# A nanobody against an AraC family regulator

The starting design is a 120-residue nanobody modelled on an aromatic surface of an AraC family transcriptional regulator from Sphingobacteriaceae.

Target: MVNKVINDFHSNLEGYFANEAARSGFPSVAYFAEKAFLSTNYFGDLVKHLTGKSATDYIQNYAITLAQQKLLNSTLTIGEISRSLGFEYPNYFAFFFRRKTGLSPTDYRKQSE

Starting nanobody: QVQLQESGGGLVQAGGSLRLSCAASGSDLSNSIMGWYRQAPGKQRELVAAITDDGLIDYANSVKGRFTISRDNAANTVYLQMNSLKPEDTAVYYCNVALDLDDPSGPIYWGQGTQVTVSS

Backbone model:
């Protein structure tokens, strides 16, 4: 019951990054709130209540995990990974990634070699 | 809501130097990325350099060792010192800002551009 809201959020998040982010940009909390037929504020409060983390943190942690998987498990360039996650400019992805992980995307990939 | 004012462009001989400035106003920039992009006629706009409020820097390979980006957070101003200029550096240089590194869905604001022309 509690899991349906979070499961739907997670499924929508997966679908967005798989099918939409490259064309539509990095997703906002408002996009997922609309999918749930909730206001952005109510959706954010609900996610925080149910998971202990903000909806913003949930989205960004998913994006970082996906970026890490692509860096280690594919031959995609940094630019291709950046675009797939909805970043118009690769340097913004690189700064975001470094803020969240402590390493540039290039250095992160290199550590597995 | 953010206004960006670029200055410092002009005509310079190959091997010369210029310093660009871009002052930002209209918002809190305490977690922002500021940067310089350039666009030559018939080409796509490309990164030159970018800097976060806490000093992380990214340079295009074509300008490393010749250009230096710096930032005065108290003045909300980003600078680009361009040394050893080459004719291929000729372009319109644009300042930009992304207000919040921790919100990648947020807008990016652009200045009007300043022309840099490097003669041989």
């Amino acid at each position: 019951m509690v899991n349906k809201v979070i499961n739907d959020f997670h499924s929508n998040l997966e679908g967005y990054f798989a099918n939409e982010a490259a064309r539509s940009g990095f997703p906002s909390v408002a996009y997922f709130a609309e999918k749930a037929f909730l206001s952005t504020n109510y959706f954010g409060d609900l996610v925080k209540h149910l998971t202990g983390k903000s909806a913003t943190d949930y989205i960004q942690n998913y994006a970082i995990t996906l970026a890490q998987q692509k860096l280690l498990n594919s031959t995609l360039t940094i630019g291709e990974i950046s675009r797939s996650l909805g970043f118009e400019y690769p340097n913004y992805f690189a700064f975001f990634f470094r803020r969240k992980t402590g390493l540039s995307p290039t250095d992160y990939r290199k550590q597995s070699e | 809501q953010v206004q960006l004012q670029e200055s410092g462009g002009g005509l310079v001989q190959a091997g010369g130097s210029l310093r660009l400035s871009c002052a930002a106003s209209g918002s809190d920039l305490s977690n922002s990325i500021m940067g310089w992009y350039r666009q030559a006629p018939g080409k796509q706009r490309e990164l030159v350099a970018a800097i976060t409020d806490d000093g992380l820097i990214d340079y295009a390979n074509s300008v490393k060792g010749r250009f230096t980006i710096s930032r005065d957070n108290a003045a909300n101003t980003v600078y680009l010192q361009m040394n050893s200029l080459k004719p291929e550096d000729t372009a319109v240089y644009y300042c930009n800002v992304a207000l919040d590194l921790d919100d990648p869905s947020g807008p990016i604001y652009w200045g009007q551009g300043t022309q840099v022309t490097v003669s041989s």

Numbering runs sequentially along each chain rather than by an antibody scheme. All structures and effects are computed, and none is measured.

The target presents Tyr92, Phe95, Phe96 and Arg99 from helices, and Phe26, Phe87 and Tyr89 from loops. The nanobody's CDR2 gathers around target Phe95, while its CDR3 spreads across these rings and pairs Asp102 with target Arg99. Framework residues Tyr37 and Trp110 lie against target Tyr89.

Each variant edits the nanobody and is compared with the baseline, the best design so far.

## Around the target's helical face

After Ile33→His and Ile57→Thr, the binder is predicted to lose affinity, and the baseline stays. In CDR1, His33 keeps isoleucine's packing on target Tyr92 and Phe95 and adds a hydrogen bond to target Asn91. Position 57, in CDR2, only grazes target Phe95 either way. The extra bond may not repay the cost of burying a polar ring.

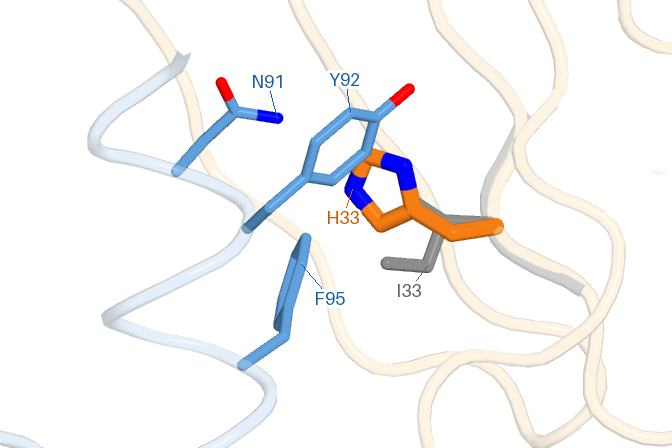
Ile33→His beside target Asn91, Tyr92 and Phe95, with the old side chain gray, the new one orange and the target's residues blue. Only one of the repeated predictions is pictured each time, with dashes for its possible hydrogen bonds; only those that persist from model to model count as bonds in the text.

The variant with Leu101→Asn and Ile108→Ser, both in CDR3, is expected to bind less well. Leu101 rests on target Phe95, Phe96 and Arg99, and Ile108 on target Tyr89 and Tyr92. Their polar replacements make only glancing contact, so lost hydrophobic packing is a likely cause.

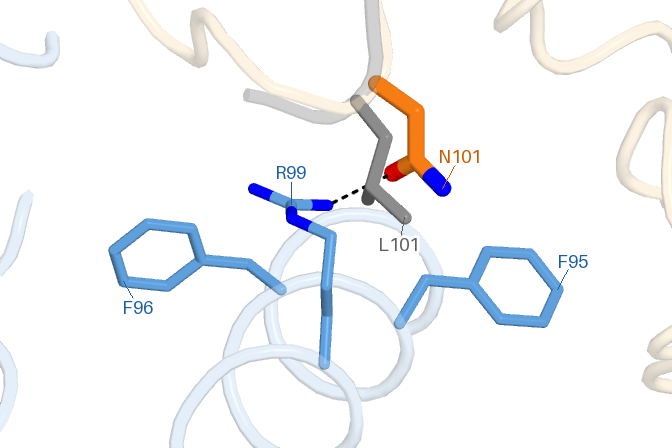
Leu101→Asn beside target Phe95, Phe96 and Arg99.

Following Asn31→Trp and Asp58→Leu, the complex shows severely impaired predicted binding. Originally, Asn31 in CDR1 hydrogen-bonds to target Arg99, and Asp58 in CDR2 lies against target Phe95. The variant cannot be placed reliably, so there are no new contacts to explain the loss.

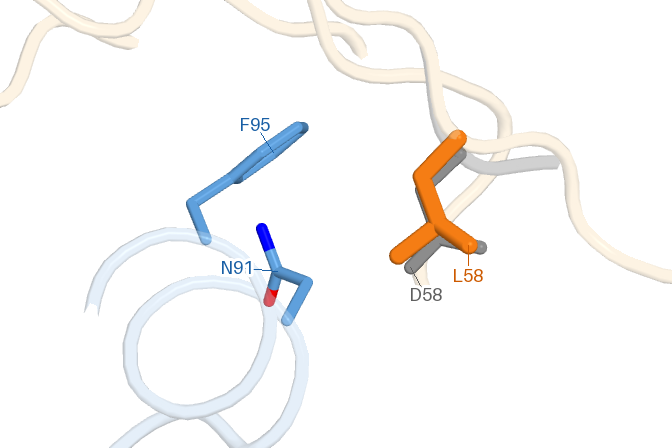
Asp58→Leu beside target Asn91 and Phe95.

For Leu56→Asp with Ile57→Trp, computed binding is about level with the baseline, and neither edit is kept. Asp56 still meets target Phe95 and trades leucine's packing on target Arg98 for a salt bridge, while Trp57 merely brushes both. At this edge of CDR2, a charge pair may be worth about as much as the packing it replaces.

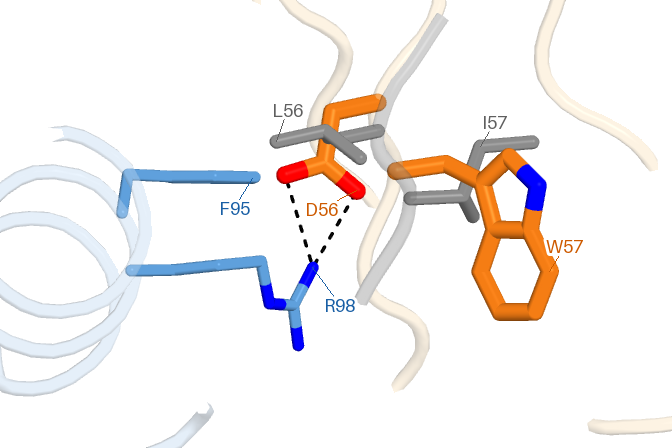
Leu56→Asp and Ile57→Trp beside target Phe95 and Arg98.

## CDR3 and the aromatic cluster

Carrying Thr52→His and Pro104→Lys, the nanobody is predicted to be a far weaker binder. In the baseline, Thr52 of CDR2 touches target Phe95, and Pro104 of CDR3 nestles among target Phe26, Phe87 and Phe96. No dependable pose emerges. A flexible, charged lysine seems ill suited to three phenyl rings, though the bulkier histidine may also matter.

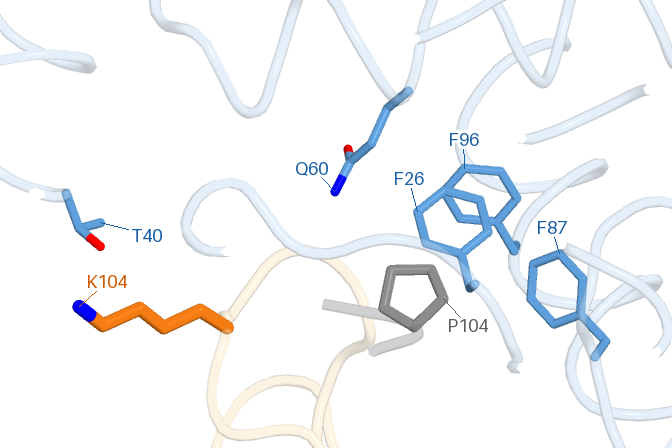
Pro104→Lys, with the variant laid onto the baseline pose, beside target Phe26, Thr40, Gln60, Phe87 and Phe96.

After Ser105→Gly and Ile108→Ala, modelled affinity falls. Gly105 gives up most of serine's contact with target Phe26 and Ser28, and Ala108 no longer reaches target Tyr89 or Tyr92. The binder's Asp100 and Asp103 gain backbone hydrogen bonds to target Tyr92, while its Asn96 loses its own bond to that residue. This rearrangement apparently fails to replace the trimmed side chains.

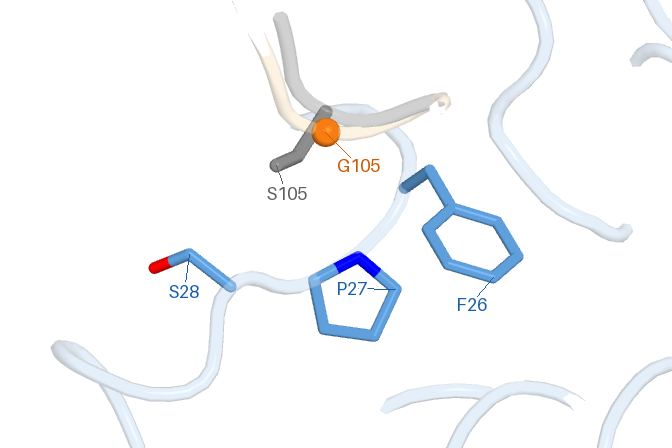
Ser105→Gly beside target Phe26, Pro27 and Ser28.

With Ile51→Phe and Asn96→Arg, the prediction is much poorer binding. Ile51 in CDR2 has no steady target contact, whereas Asn96 in CDR3 hydrogen-bonds to target Tyr92. The variant's placement is uncertain. Arginine may be too long for that bond, or phenylalanine may disturb the nanobody's own packing.

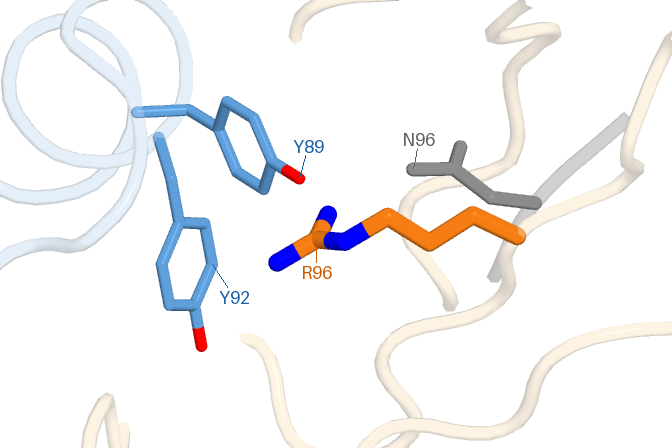
Asn96→Arg beside target Tyr89 and Tyr92.

Following Ile57→Thr and Leu101→Pro, predicted binding is essentially unchanged, and the baseline stands. Thr57 drifts off target Phe95, Pro101 packs only on target Arg99, and the binder's Asn31 loses its hydrogen bond to that arginine. Leucine's aromatic contacts therefore look dispensable, at least in this combination.

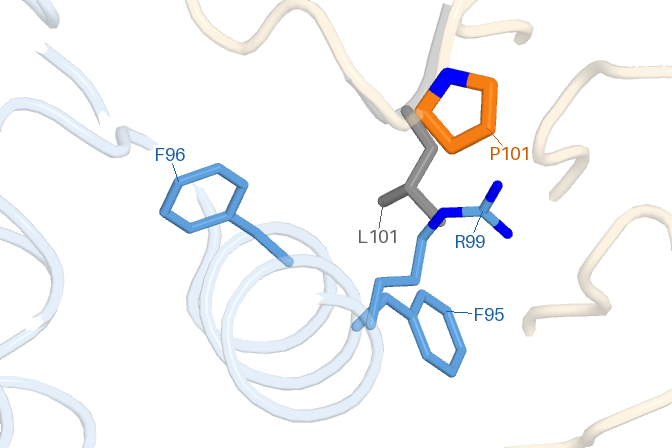
Leu101→Pro beside target Phe95, Phe96 and Arg99.

For Ala50→Ser with Pro104→Ser, the computed result is a large loss. Ala50 in CDR2 normally sits against target Phe95, so both edits put hydroxyl groups where nonpolar carbon meets aromatic rings. Removing proline may also loosen CDR3. Without a trustworthy pose, both explanations remain tentative.

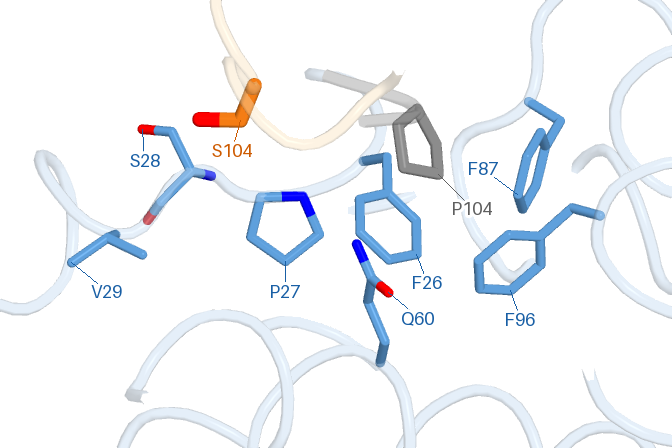
Pro104→Ser, with the variant laid onto the baseline pose, beside target Phe26, Pro27, Ser28, Val29, Gln60, Phe87 and Phe96.

## The polar rim and neighboring packing

Carrying Asn31→Tyr and Asp103→Thr, the binder is expected to be far weaker. Tyr31 loses asparagine's hydrogen bond to target Arg99, while position 103 in CDR3 still just skims target Gln60. The arginine now forms salt bridges with the binder's Asp53 and Asp54 instead of Asp102, and CDR3 loses packing on target Phe95 and Ser28. The new charge pairs seem a poor exchange for the original arrangement.

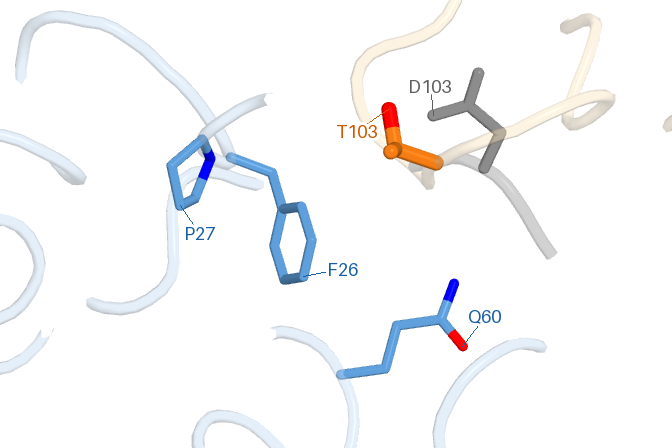
Asp103→Thr beside target Phe26, Pro27 and Gln60.

After Ala98→Lys and Ser105→Gly, predicted affinity roughly matches the baseline, which is retained. In CDR3, Lys98 packs on target Tyr92 as alanine does, plausibly through its hydrocarbon stem. Gly105 again only grazes target Phe26, and the binder's Ile108 slips off target Tyr89. Glycine is thus tolerated here, hinting that its earlier pairing with Ala108 suffered at position 108.

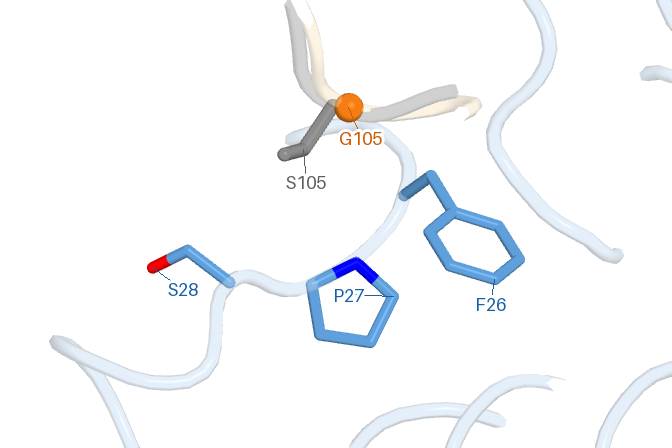
Ser105→Gly beside target Phe26, Pro27 and Ser28.

The Ile33→Pro and Pro104→Arg variant is predicted to bind far less well, and it has no reliable pose. It replaces the isoleucine covering target Tyr92 and Phe95 with a residue that constrains the backbone, and brings a charge to the target's phenylalanine cluster. Either edit could be disruptive.

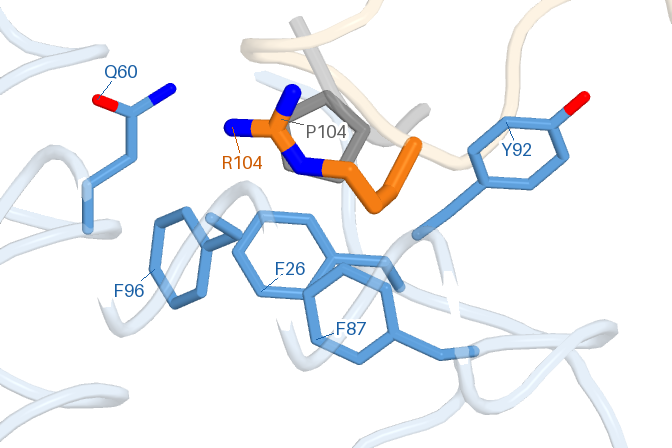
Pro104→Arg beside target Phe26, Gln60, Phe87, Tyr92 and Phe96.

## Around target Phe95 and the tyrosines

Following Ala50→Gln and Ile57→Ala, modelled binding is greatly impaired, and the nanobody's position is uncertain. Ala50 lies directly on target Phe95, while Ile57 hardly reaches it. Since other replacements at 57 appear in neutral variants, a polar side chain at 50 is a plausible, unproven cause.

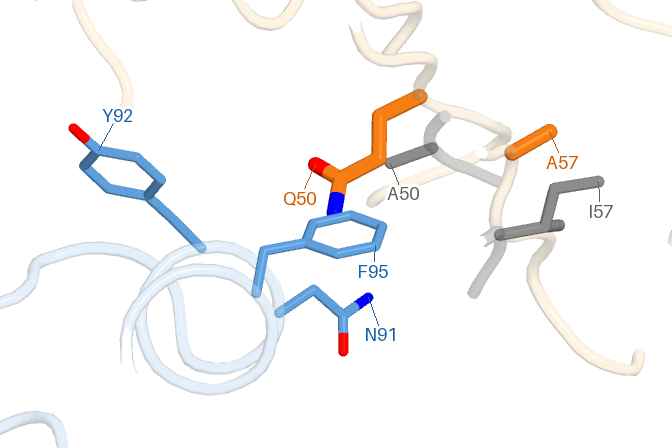
Ala50→Gln and Ile57→Ala beside target Asn91, Tyr92 and Phe95.

For Asp58→Glu with Leu101→Met, the result is a gain in predicted binding, and both edits enter the baseline. Glu58 exchanges packing on target Phe95 for light contact with target Asn91, Ala94 and Phe95, and the flexible Met101 packs only on target Arg99. The binder's Asn31 also loses its bond to that arginine, and Ile108 leaves target Tyr89. These thinner contacts do not explain the gain.

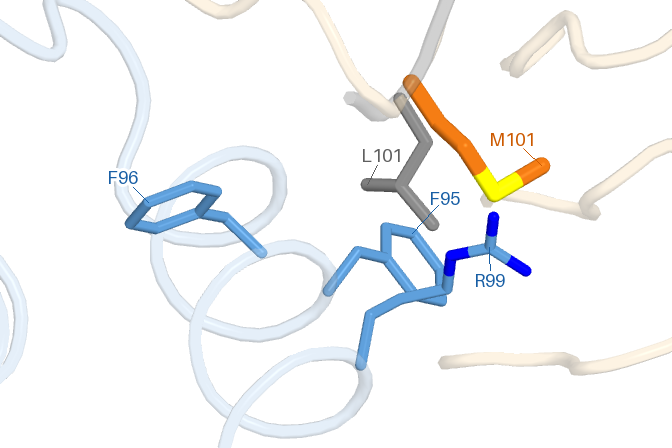
Leu101→Met beside target Phe95, Phe96 and Arg99.

Carrying Leu56→Phe and Pro104→Phe, the nanobody is predicted to be weaker than this new baseline. Phe56 keeps target Arg98 but loses target Phe95. Phe104 retains proline's three aromatic partners and adds target Tyr92, while the binder's Ser105 leaves target Phe26 and Ile108 regains target Tyr89. A large ring is accommodated at 104, though perhaps at a cost to the loop's shape.

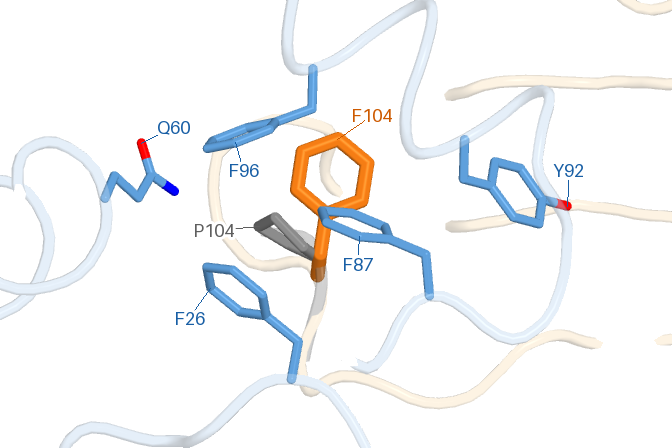
Pro104→Phe beside target Phe26, Gln60, Phe87, Tyr92 and Phe96.

After Thr52→Ile and Leu56→Pro, computed affinity rises, and both edits are carried forward. Ile52 meets target Phe95 with a wholly nonpolar side chain in place of threonine, while Pro56 abandons leucine's target contacts. The binder's Ile57 and Met101 now settle onto Phe95 as Ala50 moves off it. A better hydrophobic fit around this ring may explain the pair's gain.

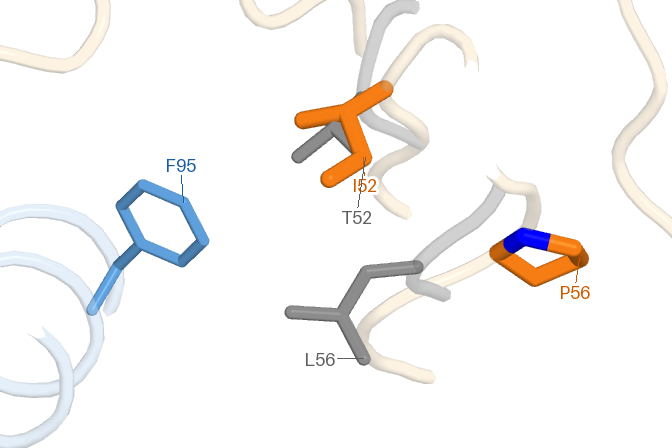
Thr52→Ile and Leu56→Pro beside target Phe95, with the old binder laid onto the new pose.

With Leu29→Phe and Ile108→Leu, the binder is expected to bind better, and both edits are kept. Position 29 in CDR1 has no steady target contact before or after. Leu108 spans target Tyr89 and Tyr92, where the baseline's isoleucine packs only on Tyr92. Leucine's different branching may suit these rings, although Phe29 could contribute indirectly.

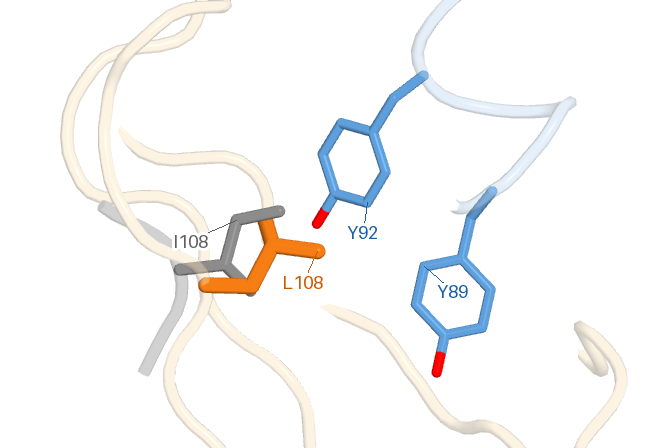
Ile108→Leu beside target Tyr89 and Tyr92.

## What the target favors

The best design carries Leu29→Phe, Thr52→Ile, Leu56→Pro, Asp58→Glu, Leu101→Met and Ile108→Leu. Its interface is modelled with confidence, and its predicted binding is far better than that of the start.

Final nanobody: QVQLQESGGGLVQAGGSLRLSCAASGSDFSNSIMGWYRQAPGKQRELVAAIIDDGPIEYANSVKGRFTISRDNAANTVYLQMNSLKPEDTAVYYCNVALDMDDPSGPLYWGQGTQVTVSS

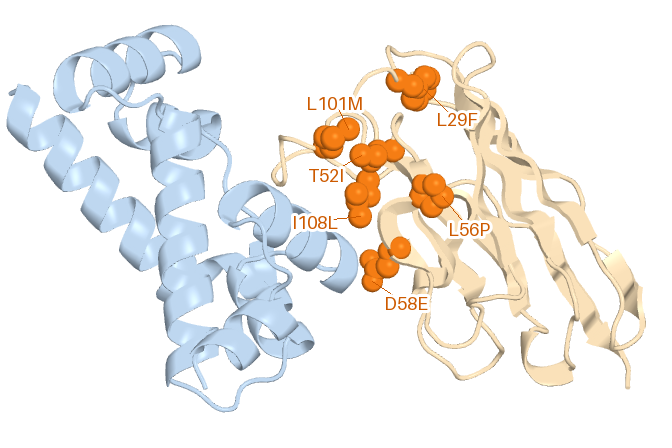
The final complex, with the target pale blue, the binder pale orange and side chains that differ from the start as orange spheres.

The predictions favor aliphatic side chains against the target's aromatic rings. The binder's Ile33, Ile52, Ile57 and Met101 surround target Phe95, while Leu108 bridges target Tyr89 and Tyr92, with framework Tyr37 and Trp110 also covering Tyr89. The binder's compact Pro104 fits among target Phe26, Phe87 and Phe96, and every variant replacing it fares worse.

A few polar links complete the interface: binder Tyr37 to target Asn91, binder Asn96 to target Tyr92, and binder Asp102 to target Arg99 and, through a backbone bond, Gln60. Binder positions 56, 57, 98 and 101 appear more accommodating.

Because the edits come in pairs, individual effects remain inferences. With that caution, the predictions argue against large aromatics at binder position 31, polar side chains at 50, small ones at 108 and any departure from proline at 104. A new hydrogen bond or salt bridge is not by itself a sign of better predicted binding.